Designing a minibinder against a DUF3617 family protein

The target is a DUF3617 family protein from Sphingomonadales, possibly just one domain of it: MMKTTAFLAAIVAATTATAATAQTFTFQSMANSPAMAMSNKAPDGRTYGAAAFSGSGETSWADGKKSKYTFKCITMSQPPHDSIFMSHMMCDVAASDGNFFVTFGCNNMSADEQGCVGGLAGTSGVYAGKSGGLTSHGKGAASNGTGQWND

The starting design is a helical minibinder of 94 residues: SSRRDRDRDRLIRRLREILREQKELLDELHDFFDRRGRMTENTEYLIENAAMFIDKGNKSDNPADIEYLIQIIGMLFQMLLQFYEQAIAEERRR

This is the structural model for those sequences.
């Protein structure tokens, strides 16, 4: 009885105190067809490749505000001895309220789904000088996720 | 074995204990969202990613990698706990 409720309350209190940040957001995006793509399937079934692509999306903030953005990304596979991520991606994001850069590490979650975690670095506008973290989950050209800006 | 080996082994054991505690918290959060009918696409993805990174950490013998994984998992928990806080607040308004 007391263990579960007290345990969650203690974790929430400690996390809230250490993670008091400016703003949490969710997002949804759609990628265009890649401007450049290459891939090969290894005999063990793993696909290696790289791509450059662009797209657009919308951020929804905790206070109900929305902002639209476009992005340009590059991605590439990692060698098999990277035990943490199968690929990396870097994105330059231009939003209506400022610009930021994202660096992601990514893994396949299933045959056609990819999960990424990464960091945010603000370059202009309301994001200038700020950092944060985010996750994304993609299937096909669509992706969605959650992020949090610190500071 | 050397002192360096003993120190590294002790560190790995401490890091794996942290992973075990993270797994317990993840299971509690998963149960919370399921039982309250509050599992969303975003919370499901956060849980799936955290579980994957916990598994990678439990399989690693590299303390630097395990430390990095613990930090990644922590970031995912910050977002999960935001959703937990929202759920508690909404239930309190009733």
């Amino acid at each position: 009885m007391m263990k579960t409720t007290a345990f969650l309350a203690a974790i929430v209190a400690a996390t809230t105190a250490t993670a008091a940040t400016a703003q949490t957001f969710t997002f949804q995006s759609m990628a265009n067809s890649p401007a450049m793509a290459m891939s090969n399937k290894a005999p063990d079934g793993r696909t290696y490749g790289a791509a450059a692509f662009s797209g657009s999306g919308e951020t929804s903030w905790a206070d109900g505000k929305k902002s639209k953005y476009t992005f340009k990304c590059i991605t590439m596979s990692q060698p098999p001895h990277d035990s943490i991520f199968m690929s990396h991606m870097m994105c330059d994001v231009a939003a209506s309220d400022g610009n930021f850069f994202v660096t992601f590490g990514c893994n396949n979650m299933s045959a056609d789904e990819q999960g990424c975690v990464g960091g945010l670095a603000g370059t202009s506008g309301v994001y200038a000088g700020k950092s944060g973290g985010l996750t994304s989950h993609g299937k096909g050209a669509a992706s969605n996720g959650t992020g949090q800006w610190n500071d | 074995s050397s002192r360096r080996d003993r120190d590294r082994d002790r560190l790995i054991r401490r890091l794996r204990e942290i992973l075990r505690e993270q797994k317990e918290l993840l299971d509690e959060l998963h149960d919370f969202f399921d039982r309250r009918g509050r599992m969303t696409e975003n919370t499901e993805y956060l849980i799936e990613n955290a579980a994957m990174f916990i598994d990678k950490g439990n399989k690693s013998d590299n303390p630097a990698d395990i430390e990095y994984l613990i930090q990644i998992i922590g970031m995912l928990f910050q977002m999960l706990l935001q959703f937990y806080e929202q759920a508690i607040a909404e239930e309190r308004r009733r």

The site on the target has three parts: a helix bearing F7, L8, V12 and T15, a strand surface that includes M109, V117, T135, H137 and N144 to Q148, and a loop formed by S83, I84 and F85. Every structure and binding verdict here comes from computation, with no experiment behind it. Each trial mutates the binder and is compared with the working design, the best one so far.

Problem 1. Is the L29E+M79L variant predicted to be a stronger binder?

Solution. No, it is predicted to be weaker, and the starting design stays. In binder helix 1, L29 rests on target L8, whereas E29 meets target F7. In helix 3, M79 lies across target L134, T146 and G147, whereas L79 reaches G147 and Q148. A charge beside the greasy target helix and a shorter reach over the strands could both hurt, but the pose also shifts, blurring the cause.

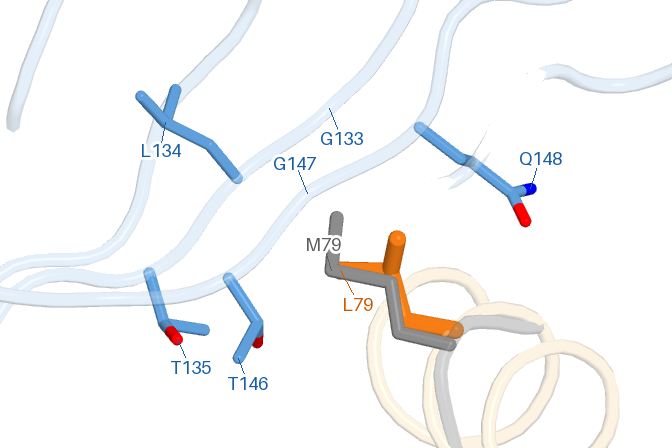
M79L near target L134, T146, G147 and Q148, with the old side chain gray, the new one orange and target residues blue. In every panel, a dashed line is a polar contact in that particular model; only those that persist from model to model count as bonds in the text.

Problem 2. Categorise the predicted effect of D65E+Y84A: affinity-enhancing, affinity-reducing or affinity-neutral.

Solution. Affinity-reducing in the prediction, by a wide margin, so both are dropped. In helix 3, D65 hydrogen-bonds to target S83 and touches I84, while Y84 covers target L8 and V12. Glutamate may overshoot that bond, and alanine offers little cover. The variant cannot be placed reliably, so its contacts are unknown.

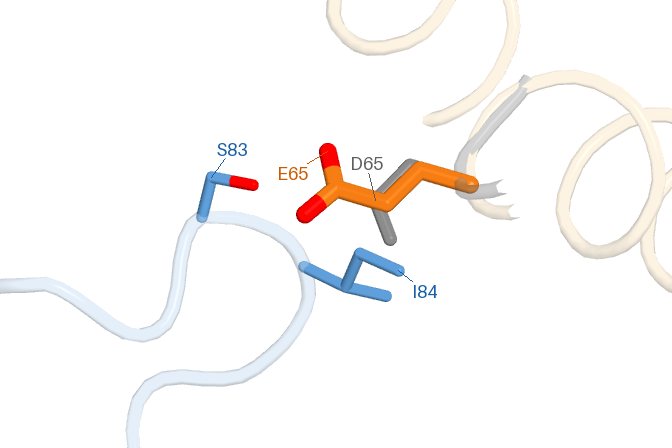
D65E near target S83 and I84, with the variant laid onto the earlier design's pose.

Problem 3. If the working design acquires K56F+D65E, which way is binding expected to move?

Solution. Sharply downward, most likely, and the pair is discarded. K56, in binder helix 2, hydrogen-bonds to the backbone of target S83 and leans on I84. Phenylalanine cannot make that bond, and D65E alters the other polar link to S83. Disturbing both may loosen the hold on the loop, though again no trustworthy pose emerges.

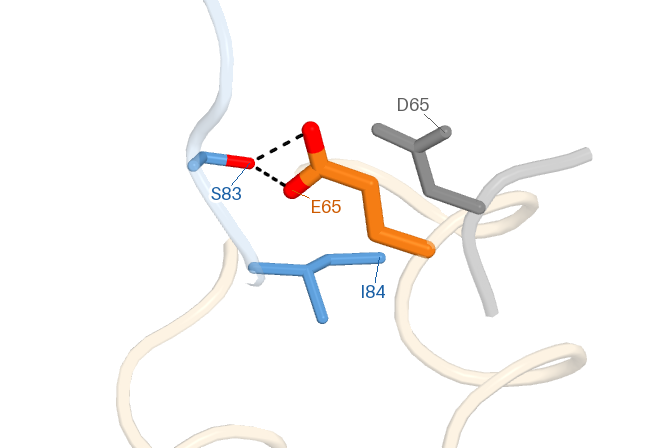
D65E beside target S83 and I84.

Problem 4. Which direction does predicted affinity move with L81M+E85Y?

Solution. Nowhere much, so the working design is unchanged. Both original helix 3 residues touch target V12. M81 adds target L8, while Y85 adds T16 and a hydrogen bond to the V12 backbone. These positions seem to accept other side chains without rewarding the extra contact.

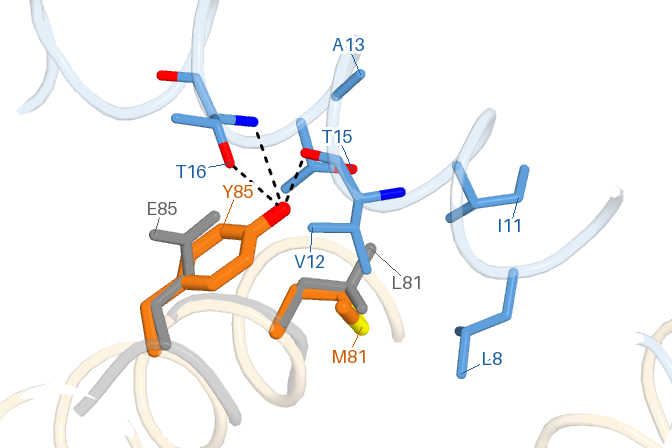
L81M+E85Y along target L8, V12 and T16.

Problem 5. Is the N42E+Y84K variant predicted to strengthen or weaken binding?

Solution. It is predicted to weaken it, and is set aside. N42, in binder helix 2, hydrogen-bonds to target N144, and Y84 covers target L8 and V12. The variant has no dependable pose to inspect, but lysine is plausibly a poor substitute for a broad ring on that hydrophobic patch. N42E may also contribute.

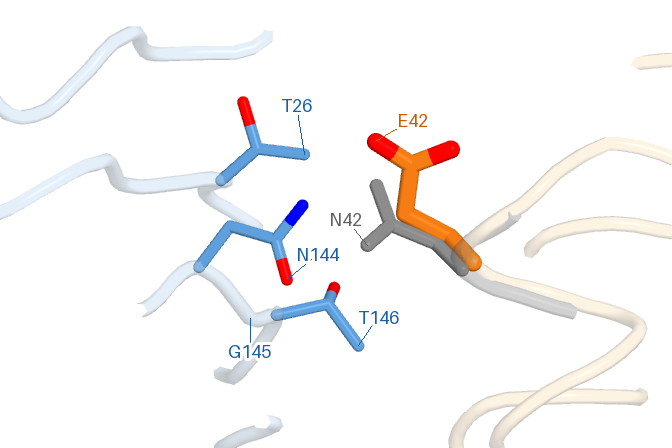
N42E near target T26, N144 and T146.

Problem 6. If we introduce L69A+E85R, does predicted binding go down?

Solution. Yes, predicted binding drops, and neither is kept. In helix 3, L69 sits against target I84, which A69 only grazes. R85 keeps the contact with target V12, reaches A19 and hydrogen-bonds to T15. Thinner packing on the loop may outweigh these gains, although the two effects are not separated.

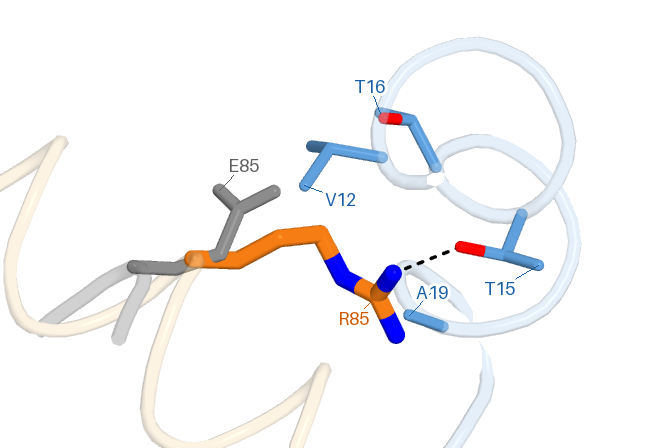
E85R beside target V12, T15 and A19.

Problem 7. Does the model make Y45L+F53M a stronger binder?

Solution. No, it is modelled as weaker, so the starting design remains. In helix 2, Y45 touches target H137 and N144, but L45 keeps only H137. F53 spans target F85 and V117, but M53 keeps only F85. Binder Y68 also loses target F85. The ring at 53 may be needed to bridge loop and strand, and leucine offers polar N144 no partner.

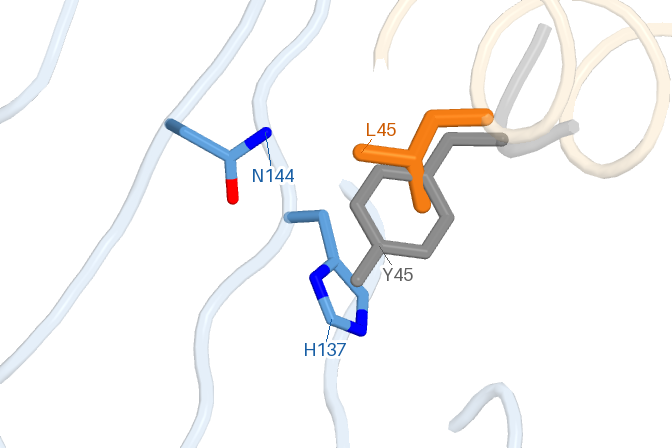
Y45L near target H137 and N144.

Problem 8. Is Y45N+L76I expected to be affinity-enhancing, affinity-reducing or affinity-neutral?

Solution. Affinity-enhancing, as computed, and both mutations enter the working design. N45 keeps tyrosine's contact with target H137 and forms a hydrogen bond to N144, while binder N42 loses its own. In helix 3, L76 presses on target T135, whereas I76 only brushes T135 and V117. A small amide may suit this polar spot, but the credit belongs to the pair.

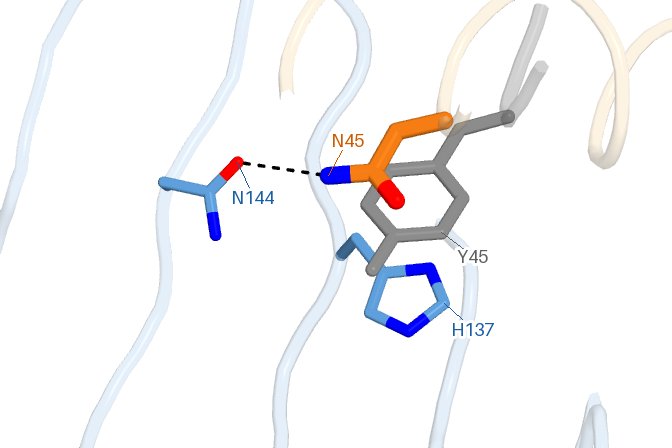
Y45N near target H137 and N144.

Problem 9. Supposing the working design acquires I70Y, where would predicted binding go?

Solution. Probably nowhere; the prediction stays about flat and I70 remains. Neither isoleucine nor tyrosine at this helix 3 position makes lasting contact with the target, so the ring apparently has nothing to grip.

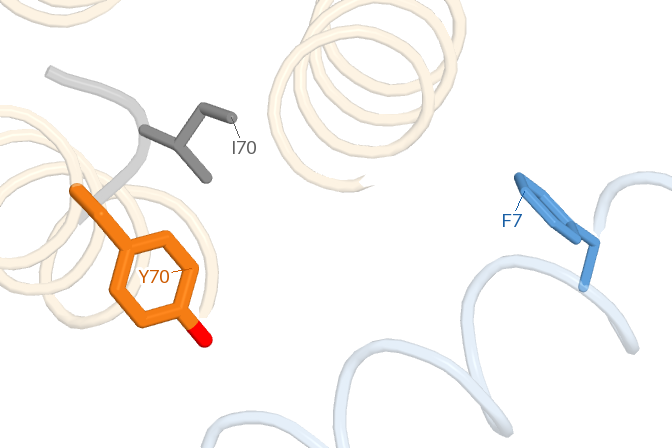
I70Y with target F7.

Problem 10. Which way does computed affinity move with E41R?

Solution. It stays roughly put, and E41 is retained. In the working design, this helix 2 glutamate hydrogen-bonds to target N144, which arginine scarcely touches. Losing the bond and reversing the charge cost little, perhaps because binder N45 also engages N144.

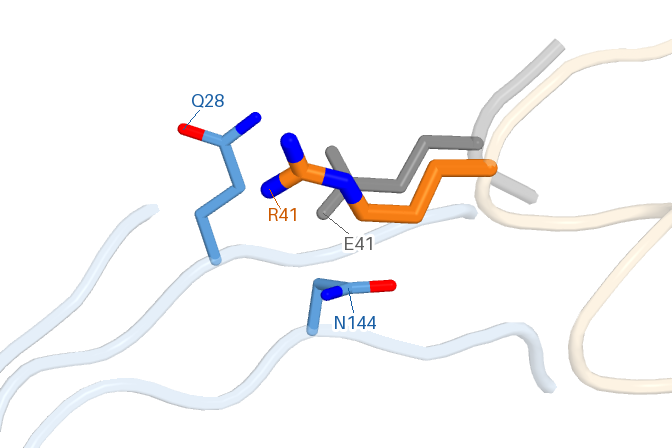
E41R near target Q28 and N144.

Problem 11. Is L81Y+Q82G predicted to strengthen or weaken binding?

Solution. Neither; predicted binding is about the same, and the pair is not adopted. In helix 3, L81 now touches target T15, and Y81 adds V12. Q82 hydrogen-bonds to target T24, whereas G82 merely skims Q148. Gain and loss may cancel, or both may be minor.

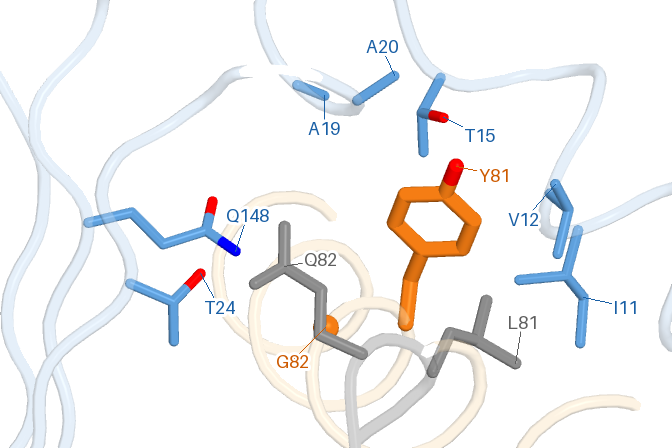
L81Y+Q82G among target V12, T15, T24 and Q148.

Problem 12. If we introduce I18V+K56Q, does modelled binding fall?

Solution. Yes, it falls in the model, so both are left out. Position 18, in helix 1, has no stable target contact with either residue. Q56 keeps lysine's contact with target I84 and adds hydrogen bonds to the I84 backbone and N107. These contacts do not explain the decline. The lost charge or altered packing within the binder might.

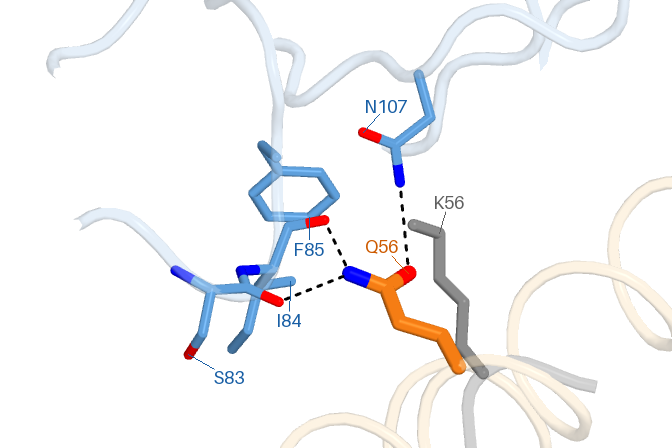
K56Q near target S83, I84 and N107.

Problem 13. Is G74A+Q86D expected to be a stronger binder?

Solution. Yes, it is expected to be stronger, and it becomes the working design. Neither helix 3 position contacts the target consistently, before or after, although binder Q82 gains packing against target T24. Alanine favors a helix more than glycine does, so a steadier helix 3 is one possible reason. Neither mutation is tested alone.

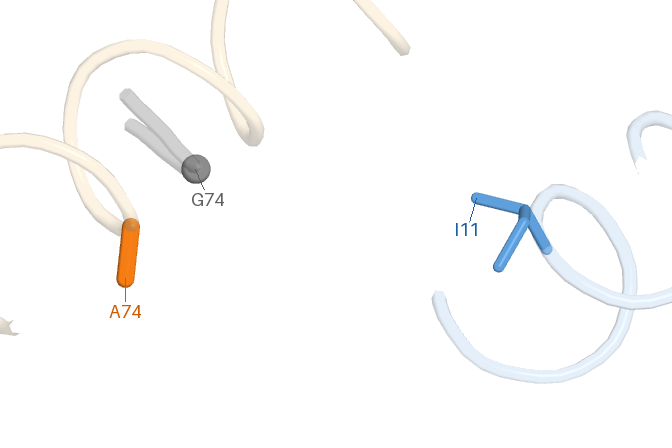
G74A with target I11.

Problem 14. Classify E41P+K56L by its computed effect: affinity-enhancing, affinity-reducing or affinity-neutral.

Solution. Strongly affinity-reducing in the computation, and not carried forward. P41 gives up glutamate's hydrogen bond to target N144. K56 now only brushes target S83, I84 and N107, and L56 brushes the last two. Since E41R loses the same bond harmlessly, likelier causes are proline constraining the backbone of helix 2 or the removal of lysine.

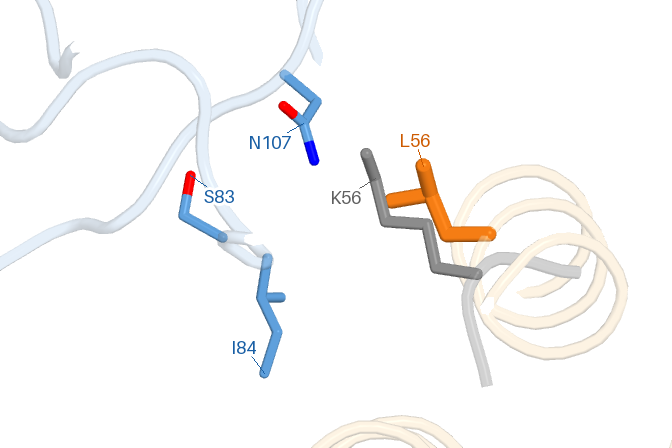
K56L near target S83, I84 and N107.

Problem 15. If the working design takes on N42P+Y84K, which direction would predicted binding move?

Solution. Steeply downward, most likely, so the working design stands. N42 lightly touches target T26 and N144 to T146, while P42 settles on T26. K84 loses tyrosine's hold on target L8 and V12, and binder L25, Y68 and Q82 lose contacts too. Every variant lacking Y84 is predicted to bind less well, which suggests an anchor, though proline may add damage here.

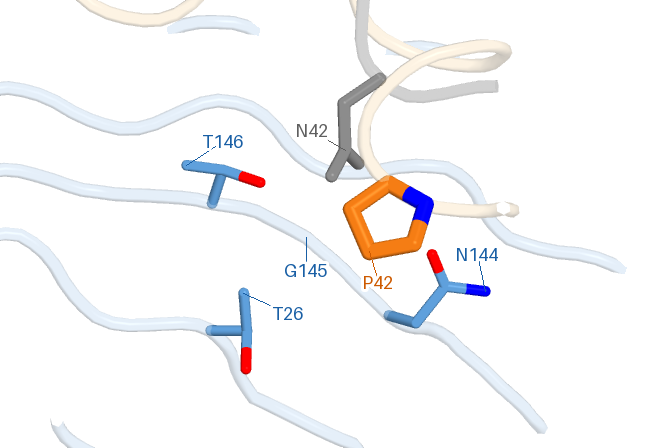
N42P near target T26, N144, G145 and T146.

Problem 16. Which direction does predicted affinity move with N49L?

Solution. Upward, as predicted, and L49 joins the working design. In helix 2, N49 makes only glancing contact with target M109, G115, C116, T135 and S136. Leucine nestles against M109, G115 and T135. This mutation stands alone, so the gain is its own, probably because a hydrophobic side chain fills the space beside the methionine and glycine better than an amide.

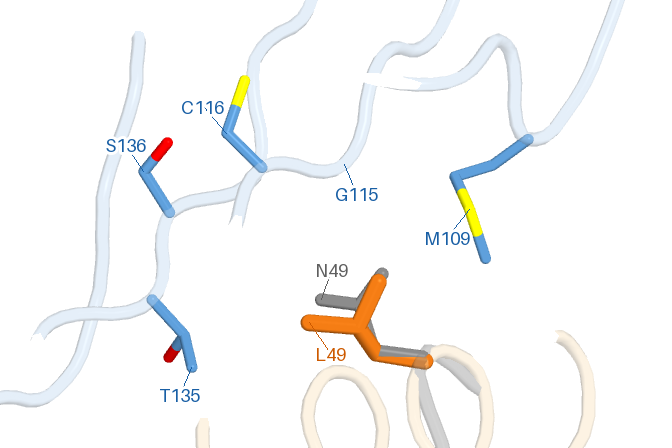
N49L among target M109, G115 and T135.

The best design overall carries Y45N+N49L+G74A+L76I+Q86D. It is predicted to bind far better than the start, with a confidently modelled interface: SSRRDRDRDRLIRRLREILREQKELLDELHDFFDRRGRMTENTENLIELAAMFIDKGNKSDNPADIEYLIQIIAMIFQMLLQFYEDAIAEERRR

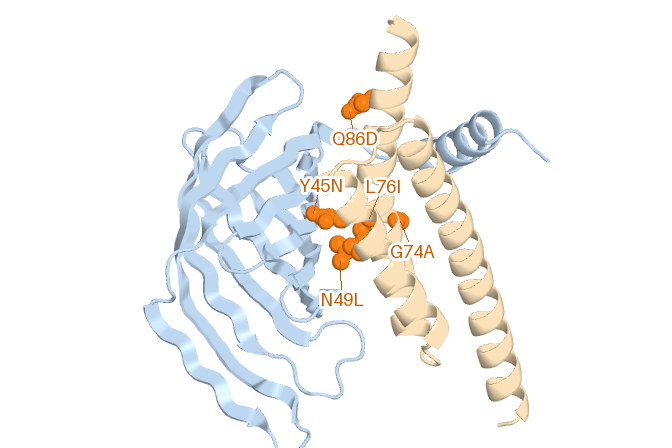
The final complex, with the target pale blue, the binder pale orange and side chains that differ from the start as orange spheres.

For this target, the predictions favor hydrophobic packing with a few well-placed polar groups. On the target strands, they favor binder leucine at 49, the one gain traced to a single mutation, alongside long, flexible M79 and a small hydrogen-bonding side chain at 45 facing target H137 and N144. On the target helix, they favor binder L29 and aromatic Y84 over target L8 and V12. At the target loop, they favor keeping binder F53 and L69 for packing, with charged K56 and D65 beside them. Alanine at 74 with aspartate at 86 may help indirectly, and I76 comes with the gain at 45.

The predictions disfavor small or charged replacements for binder Y84, lengthening D65, replacing K56, and proline at 41 or 42, although all these warnings come from paired mutations. Binder positions 70 and 81 look tolerant, and extra contacts or hydrogen bonds alone do not reliably raise predicted affinity.